How can a small helical protein grip a surface where oily side chains lie among charged groups, hydroxyls and exposed backbone? Covering the oily parts is usually favorable, but each polar group stripped of water needs a new partner. The target posing this problem is the small subunit of nitrite reductase (NAD(P)H), and the binder is a 70-residue minibinder.

Target sequence: MLEDVCSLEELAEGRPTVVKLKGREIAIIRWRDEVHAVRNICPHQTQSFSCANVRPNFTAGHVGGLAVDVADPVMVCPVHTWSFHLKTGRCTVDESLRIRRYETVVQDGRLLIDVSS

Starting binder: SRERVIKAFKEAKKLLEEAERRGIKFNEKKVRVFREIGKKLEKNELKEEEFEDVEQFLNEMINALRRKLQ

Structure prediction before any mutation:
């Protein structure tokens, strides 16, 4: 069920790479020591994530102050700027919206994706 | 750069003020983050490694406000 997709060297840090795998478009994001794979369609407007920005999530702390969380990357829809946690797929402003995530495995410098996950 | 962050902040502030004048609501969590960015800029406390990410957030806010003000 794991499908061999590409080498890790083909993935730019913090920028979506779109591939087609088993009839599905998948956006792949390399972020620090992680690789995330999501369905390449924004649930809000059916927009591709190919031009999406990826950045740390920003919050105003519960006691005030700016929190920038590099361990919580979000992907921002290029059309309406809604953002989605890459680790969970959930939208930051509307928890009823999710992007489909797929399991990833790195083996021998290759990225493998389980499209059935 | 710091200069681009300040420019983006001023533009976002202008657009947010215009939205308020028209009674157009904007995401409250993003407004709170925007105000904390402003406090850091005023105190010169924004770190150099934060400039690029902050600029991206501000540009996202600018784009979202412009769509609401169309």
């Amino acid at each position: 069920m794991l499908e061999d997709v590409c080498s890790l060297e083909e993935l730019a840090e913090g920028r979506p790479t779109v591939v087609k795998l088993k009839g599905r478009e998948i956006a792949i994001i390399r972020w620090r020591d992680e690789v995330h794979a999501v369905r390449n369609i924004c649930p809000h407007q059916t927009q591709s994530f190919s031009c999406a920005n990826v950045r740390p999530n920003f919050t105003a702390g519960h006691v005030g102050g700016l929190a920038v969380d590099v361990a919580d990357p979000v992907m921002v829809c290029p059309v309406h700027t809604w953002s989605f946690h890459l680790k969970t797929g959930r939208c930051t402003v509307d928890e009823s919206l999710r992007i489909r995530r797929y399991e990833t495995v790195v083996q021998d410098g290759r990225l493998l994706i389980d499209v059935s996950s | 750069s710091r200069e681009r962050v300040i420019k983006a902040f001023k533009e976002a502030k202008k657009l947010l003020e215009e939205a308020e004048r028209r009674g157009i609501k904007f995401n409250e969590k993003k407004v709170r983050v925007f105000r904390e960015i402003g406090k850091k800029l005023e105190k010169n406390e924004l770190k150099e490694e934060e400039f690029e990410d902050v600029e991206q957030f501000l540009n996202e806010m600018i784009n979202a406000l412009r769509r609401k003000l169309q």

All structures and binding effects here are computed, and none is an experimental finding. Each mutant carries one or more swaps in the binder and is compared with the reference, the best design so far.

## Mutant 1

What does K30Q, in helix 2, do to the starting design?

Prediction: It is predicted to stabilize the complex and becomes the reference. Lys30 hydrogen-bonds to the backbone of target Thr81, whereas Gln30 rests against target Val93. The binder shifts: its Asp53 and Gln56 gain hydrogen bonds to target Asn53 and Arg55, respectively, while its Glu60 loses a salt bridge to that arginine. The benefit may come from this repositioning.

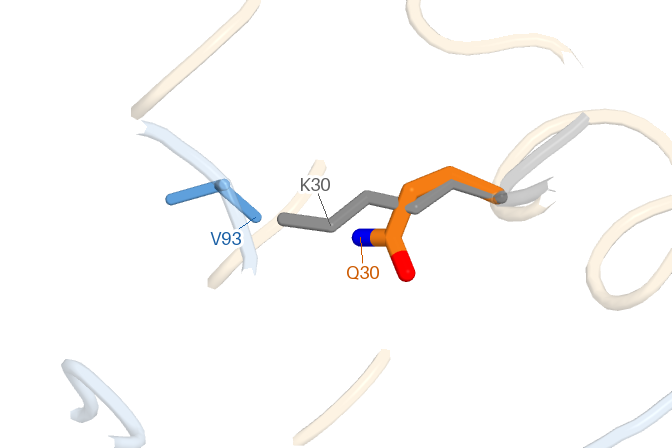
K30Q near target Val93, poses overlaid, with the old side chain gray, the new one orange and the target blue. The close-ups each come from a single predicted structure, whose polar contacts are dashed; the text counts only contacts that most of the models share.

## Mutant 2

How does V54A+Q56E, in helix 3, fare?

Prediction: Predicted binding is much weaker, with no reliable placement of the binder. In the reference, Val54 touches target Phe58, and Gln56 hydrogen-bonds to target Arg55 and the Thr81 backbone. Alanine offers less nonpolar surface and glutamate lacks glutamine's hydrogen-bond donor; either could contribute.

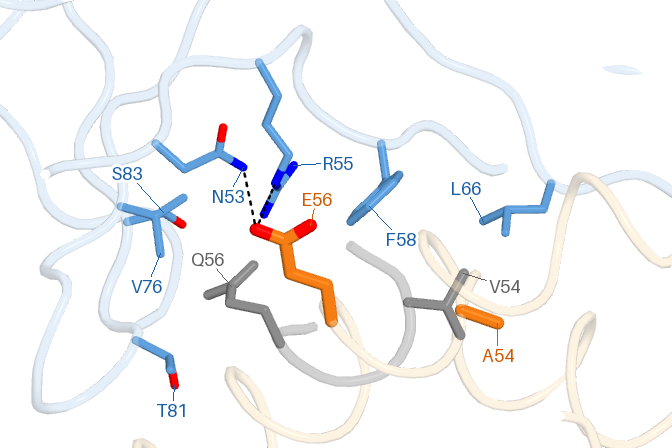
V54A+Q56E with target Arg55, Phe58, Val76 and Thr81.

## Mutant 3

What follows from E36D+V54G+F57L, spanning helices 2 and 3?

Prediction: The set is computed to be highly unfavorable, and its docking is uncertain. Binder Glu36 normally reaches the backbone of target Gly65, while binder Val54 and Phe57 cover target Phe58. All three replacements are smaller and may fall short, and glycine can also loosen a helix.

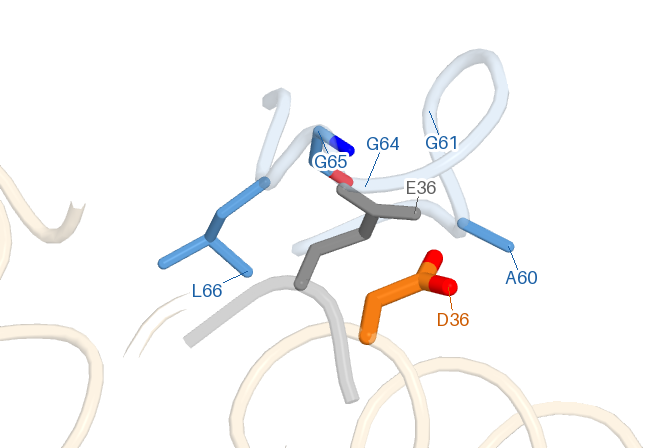
E36D beside target Ala60, Gly65 and Leu66.

## Mutant 4

What is the effect of R32K+V33I+V54F on the same helices?

Prediction: It is predicted to destabilize the complex greatly. Binder position 32 still only grazes target Ala60. The larger Ile33 and Phe54 keep target Phe58 and reach target Leu66, but the binder moves, and its Ile37 loses that leucine. Added bulk may disturb the fit around this hydrophobic patch.

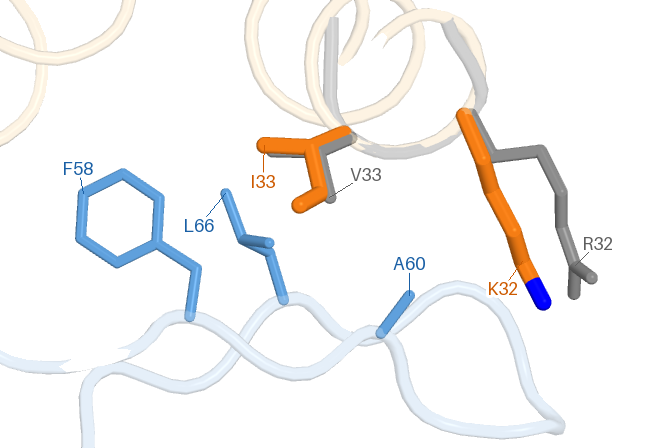
R32K+V33I, poses overlaid, with target Phe58, Ala60 and Leu66.

## Mutant 5

Does Q56A+N59L, in helix 3, help or hurt?

Prediction: Predicted binding is far weaker, and no trustworthy arrangement emerges. Alanine lacks the reach that brings Gln56 to target Arg55, Val76 and Thr81, and leucine replaces a polar Asn59 that brushes target Thr81. Their separate effects are unknown.

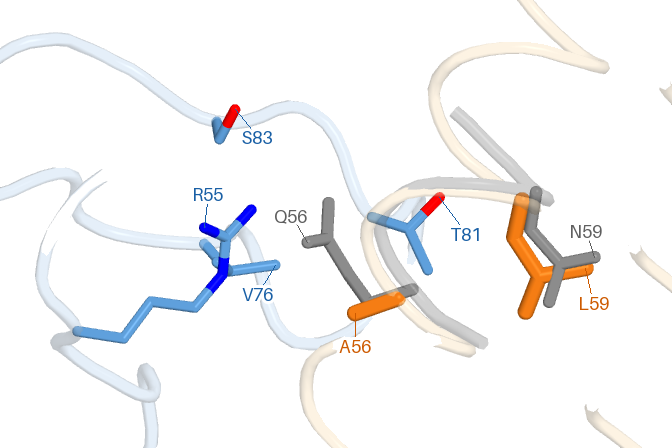
Q56A+N59L facing target Arg55, Val76 and Thr81.

## Mutant 6

How does the complex respond to R32Y+K40R+Q56F?

Prediction: These swaps are computed to be strongly unfavorable, leaving the binder's position unresolved. In the reference, helix 2 residues Arg32 and Lys40 lie by target Ala60 and Leu66. A rigid ring may fit poorly where Gln56 meets target Val76, though the other swaps could also be responsible.

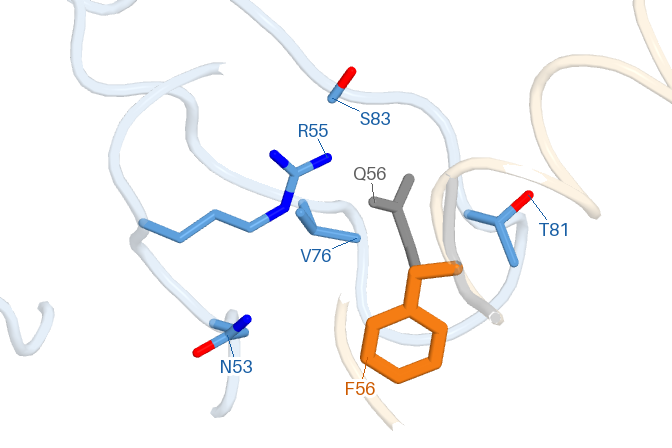
Q56F laid onto the earlier pose, near target Asn53, Arg55 and Val76.

## Mutant 7

What happens with F9Y+N27P+R67E, in helix 1, a loop and helix 3?

Prediction: Predicted binding is stronger, and all three swaps carry forward. Tyr9, like Phe9, makes no lasting target contact. Pro27 settles against target Val93, whereas Asn27 only skims target Thr92. Glu67 keeps the arginine's contact with target Trp82 and adds a hydrogen bond to target His44, a natural partner for a carboxylate. Binder Phe26 also gains target Val93, so both the loop and helix 3 may contribute.

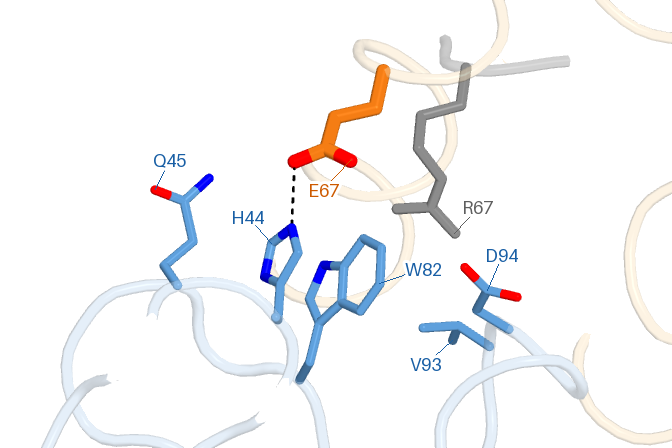
R67E with target His44, Gln45 and Trp82.

## Mutant 8

How does P27A+F57M+A64K, in the loop and helix 3, compare?

Prediction: It is predicted to destabilize the complex. Ala27 and Met57 retain target Val93 and Phe58, respectively, and Lys64 stays by target Trp82 and Val93 while adding a salt bridge to target Asp94. That charge pair may not repay the loss of proline's rigidity or phenylalanine's ring.

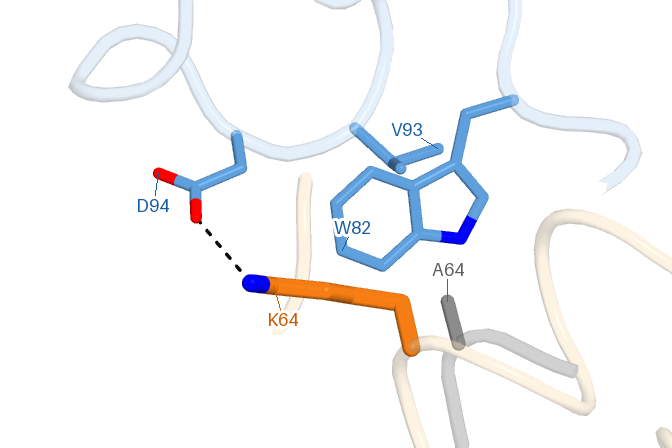
A64K among target Trp82, Val93 and Asp94.

## Mutant 9

What do the aromatic swaps E36F+K40F+F57Y do?

Prediction: They are computed to be very unfavorable, with no dependable binding geometry. Phe36 cannot reproduce the hydrogen bond from the Glu36 side chain to the target's Gly65 backbone. The new rings may also crowd target Leu66, while Tyr57 adds a hydroxyl to a ring that covers target Phe58.

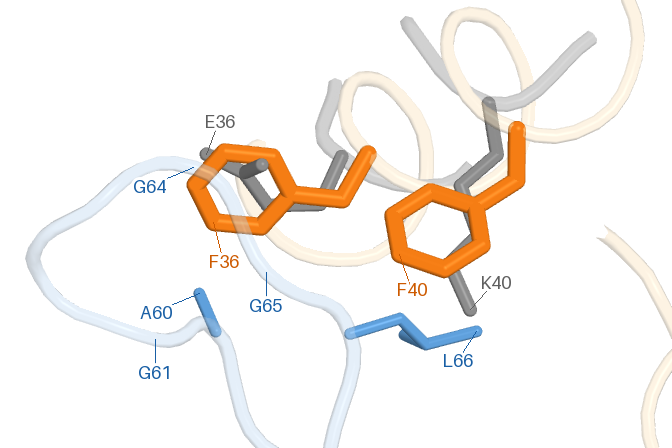
E36F+K40F beside target Ala60, Gly65 and Leu66.

## Mutant 10

Which way does F57Y+E67A, in helix 3, move the design?

Prediction: Predicted binding is much weaker. Tyr57 still meets target Phe58, but Ala67 gives up target His44 and Trp82, and binder Glu60 loses its backbone hydrogen bond to target Thr81. Releasing the helix end is a plausible cause, although tyrosine may share the blame.

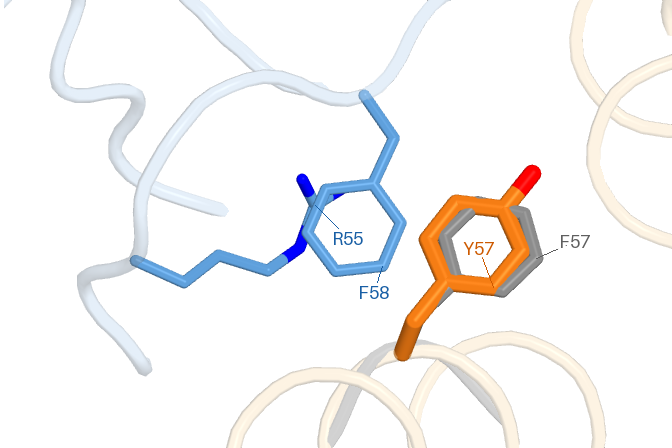
F57Y, poses overlaid, with target Arg55 and Phe58.

## Mutant 11

What comes of R32L+E36I+A64E?

Prediction: The trio is predicted to destabilize the complex severely, and the binder cannot be placed with confidence. Leu32 replaces a marginal contact, but Ile36 removes the carboxylate that bonds to target Gly65. Glu64 puts a charge where alanine sits against target Trp82 and Val93, and target Asp94 might repel it.

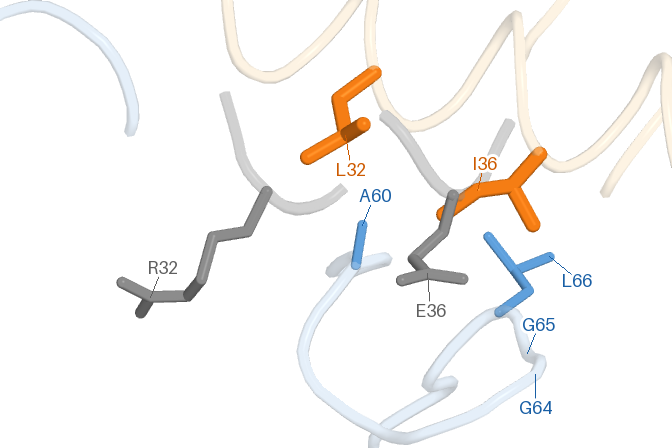
R32L+E36I near target Ala60, Gly65 and Leu66.

## Mutant 12

What does the single swap E60Y do in helix 3?

Prediction: It is computed to be highly unfavorable, with no clear docking mode. Binder Glu60 nestles among target Thr81, Trp82 and Val93, hydrogen-bonding to target Thr92 and to both the side chain and backbone of target Ser83. A bulky phenol probably cannot replace a carboxylate in this network.

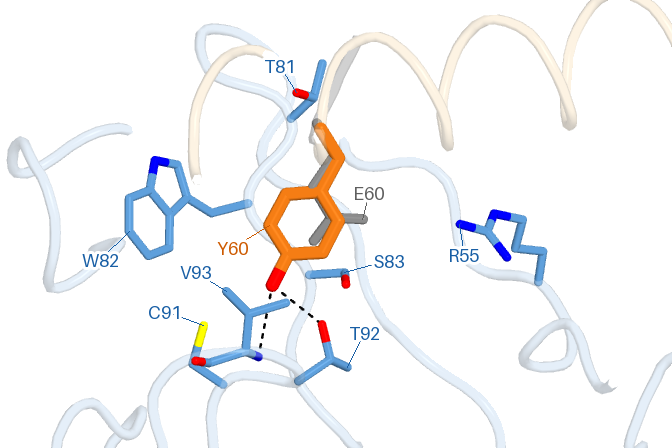
E60Y amid target Thr81, Trp82, Ser83 and Thr92.

## Mutant 13

How does V54I, also in helix 3, fare?

Prediction: Predicted binding is essentially unchanged, so the reference keeps valine. Both side chains touch target Phe58, which suggests that one extra carbon fits but adds little.

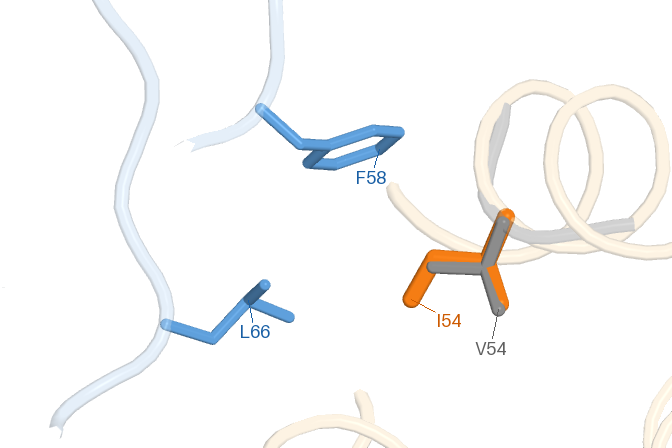
V54I next to target Phe58 and Leu66.

## Mutant 14

What results from F26H+K40Y+F57W?

Prediction: Predicted binding is weaker. His26 and Trp57 keep target Val93 and Phe58, respectively, and Tyr40 adds a hydrogen bond to the backbone of target Leu66. Binder Glu60 gains a salt bridge to target Arg55, but binder Asp53 leaves that arginine, and binder Gln56 loses its bond to target Thr81. These mixed changes do not clearly explain the result.

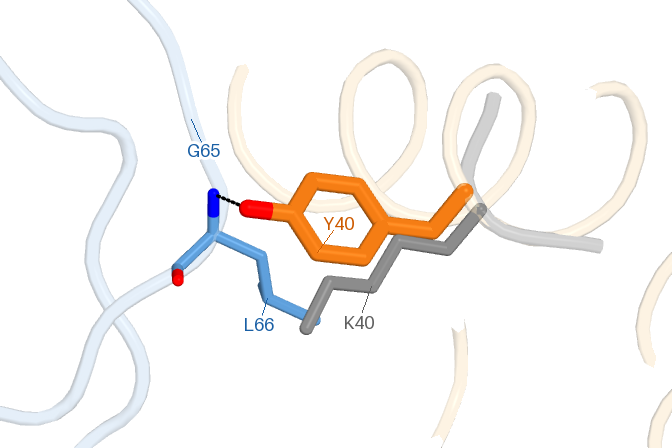
K40Y alongside target Gly65 and Leu66.

## Mutant 15

What is the effect of E52F+Q56L, one turn apart in helix 3?

Prediction: The pair is predicted to stabilize the complex and joins the reference. Phe52 lies against target Asn53, whereas Glu52 has no steady partner. Leu56 gives up glutamine's hydrogen bonds but touches target Asn53 and Val76, and binder Glu60 forms a salt bridge with target Arg55. Since mutants with Ala56, Glu56 or Phe56 fare poorly, a medium-sized, uncharged side chain may suit this spot, though none is tested alone.

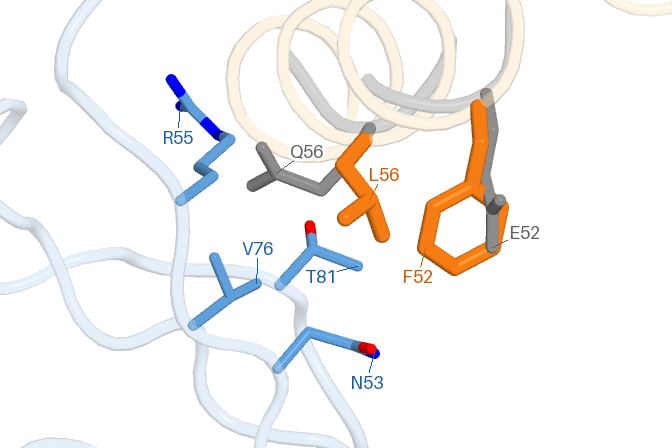
E52F+Q56L with target Asn53, Arg55, Val76 and Thr81.

## Mutant 16

How does F57A+E67Q, in the same helix, compare?

Prediction: It is computed to be strongly unfavorable. Ala57 still touches target Phe58 but has much less surface to offer. Gln67 keeps target Trp82 and loses target His44. Either change could account for the drop.

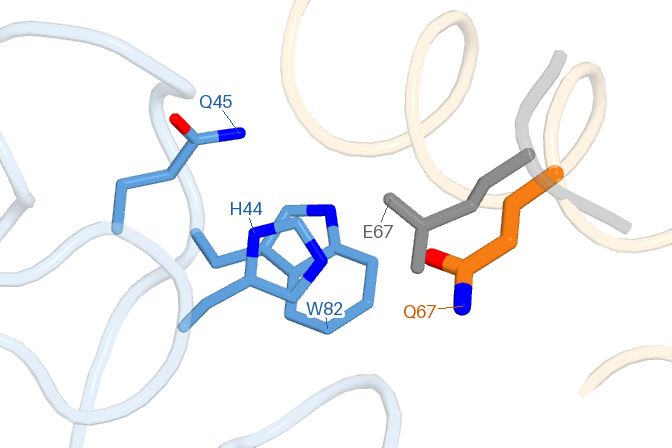
E67Q near target His44, Gln45 and Trp82.

## What this target wants

The best design is mutant 15, carrying F9Y+N27P+K30Q+E52F+Q56L+R67E. Its predicted binding is far stronger than the starting binder's, and its interface is modelled with confidence.

Final binder: SRERVIKAYKEAKKLLEEAERRGIKFPEKQVRVFREIGKKLEKNELKEEEFFDVELFLNEMINALREKLQ

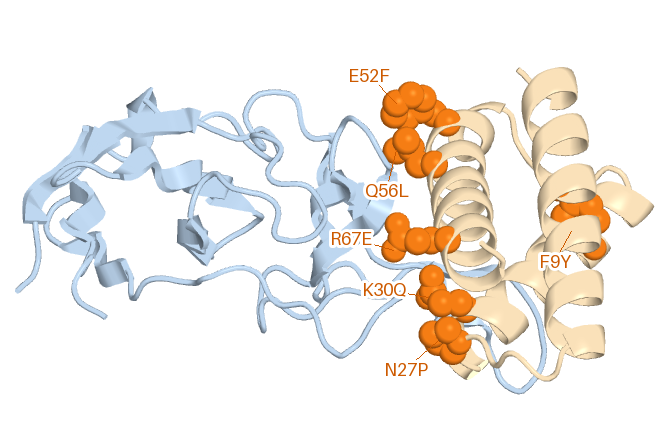
The final complex, with the target pale blue, the binder pale orange and the changed side chains as orange spheres.

On the polar side, the predictions favor binder Glu60 facing target Ser83, Thr92 and Arg55, binder Glu67 facing target His44, and binder Glu36 reaching the target's Gly65 backbone. Around target Phe58 and Leu66, they favor a hydrophobic binder face of Val33, Ile37, Phe57 and valine or isoleucine at 54. Binder Phe26, Pro27, Gln30 and a small Ala64 cover target Val93, while binder Phe52 and Leu56 together cover target Asn53 and Val76.

The predictions argue against replacing those three glutamates, markedly shrinking or enlarging the side chains around target Phe58, or placing a charge at binder position 64. Among these warnings, only the one for Glu60 rests on a single swap; the others are inferred from combinations.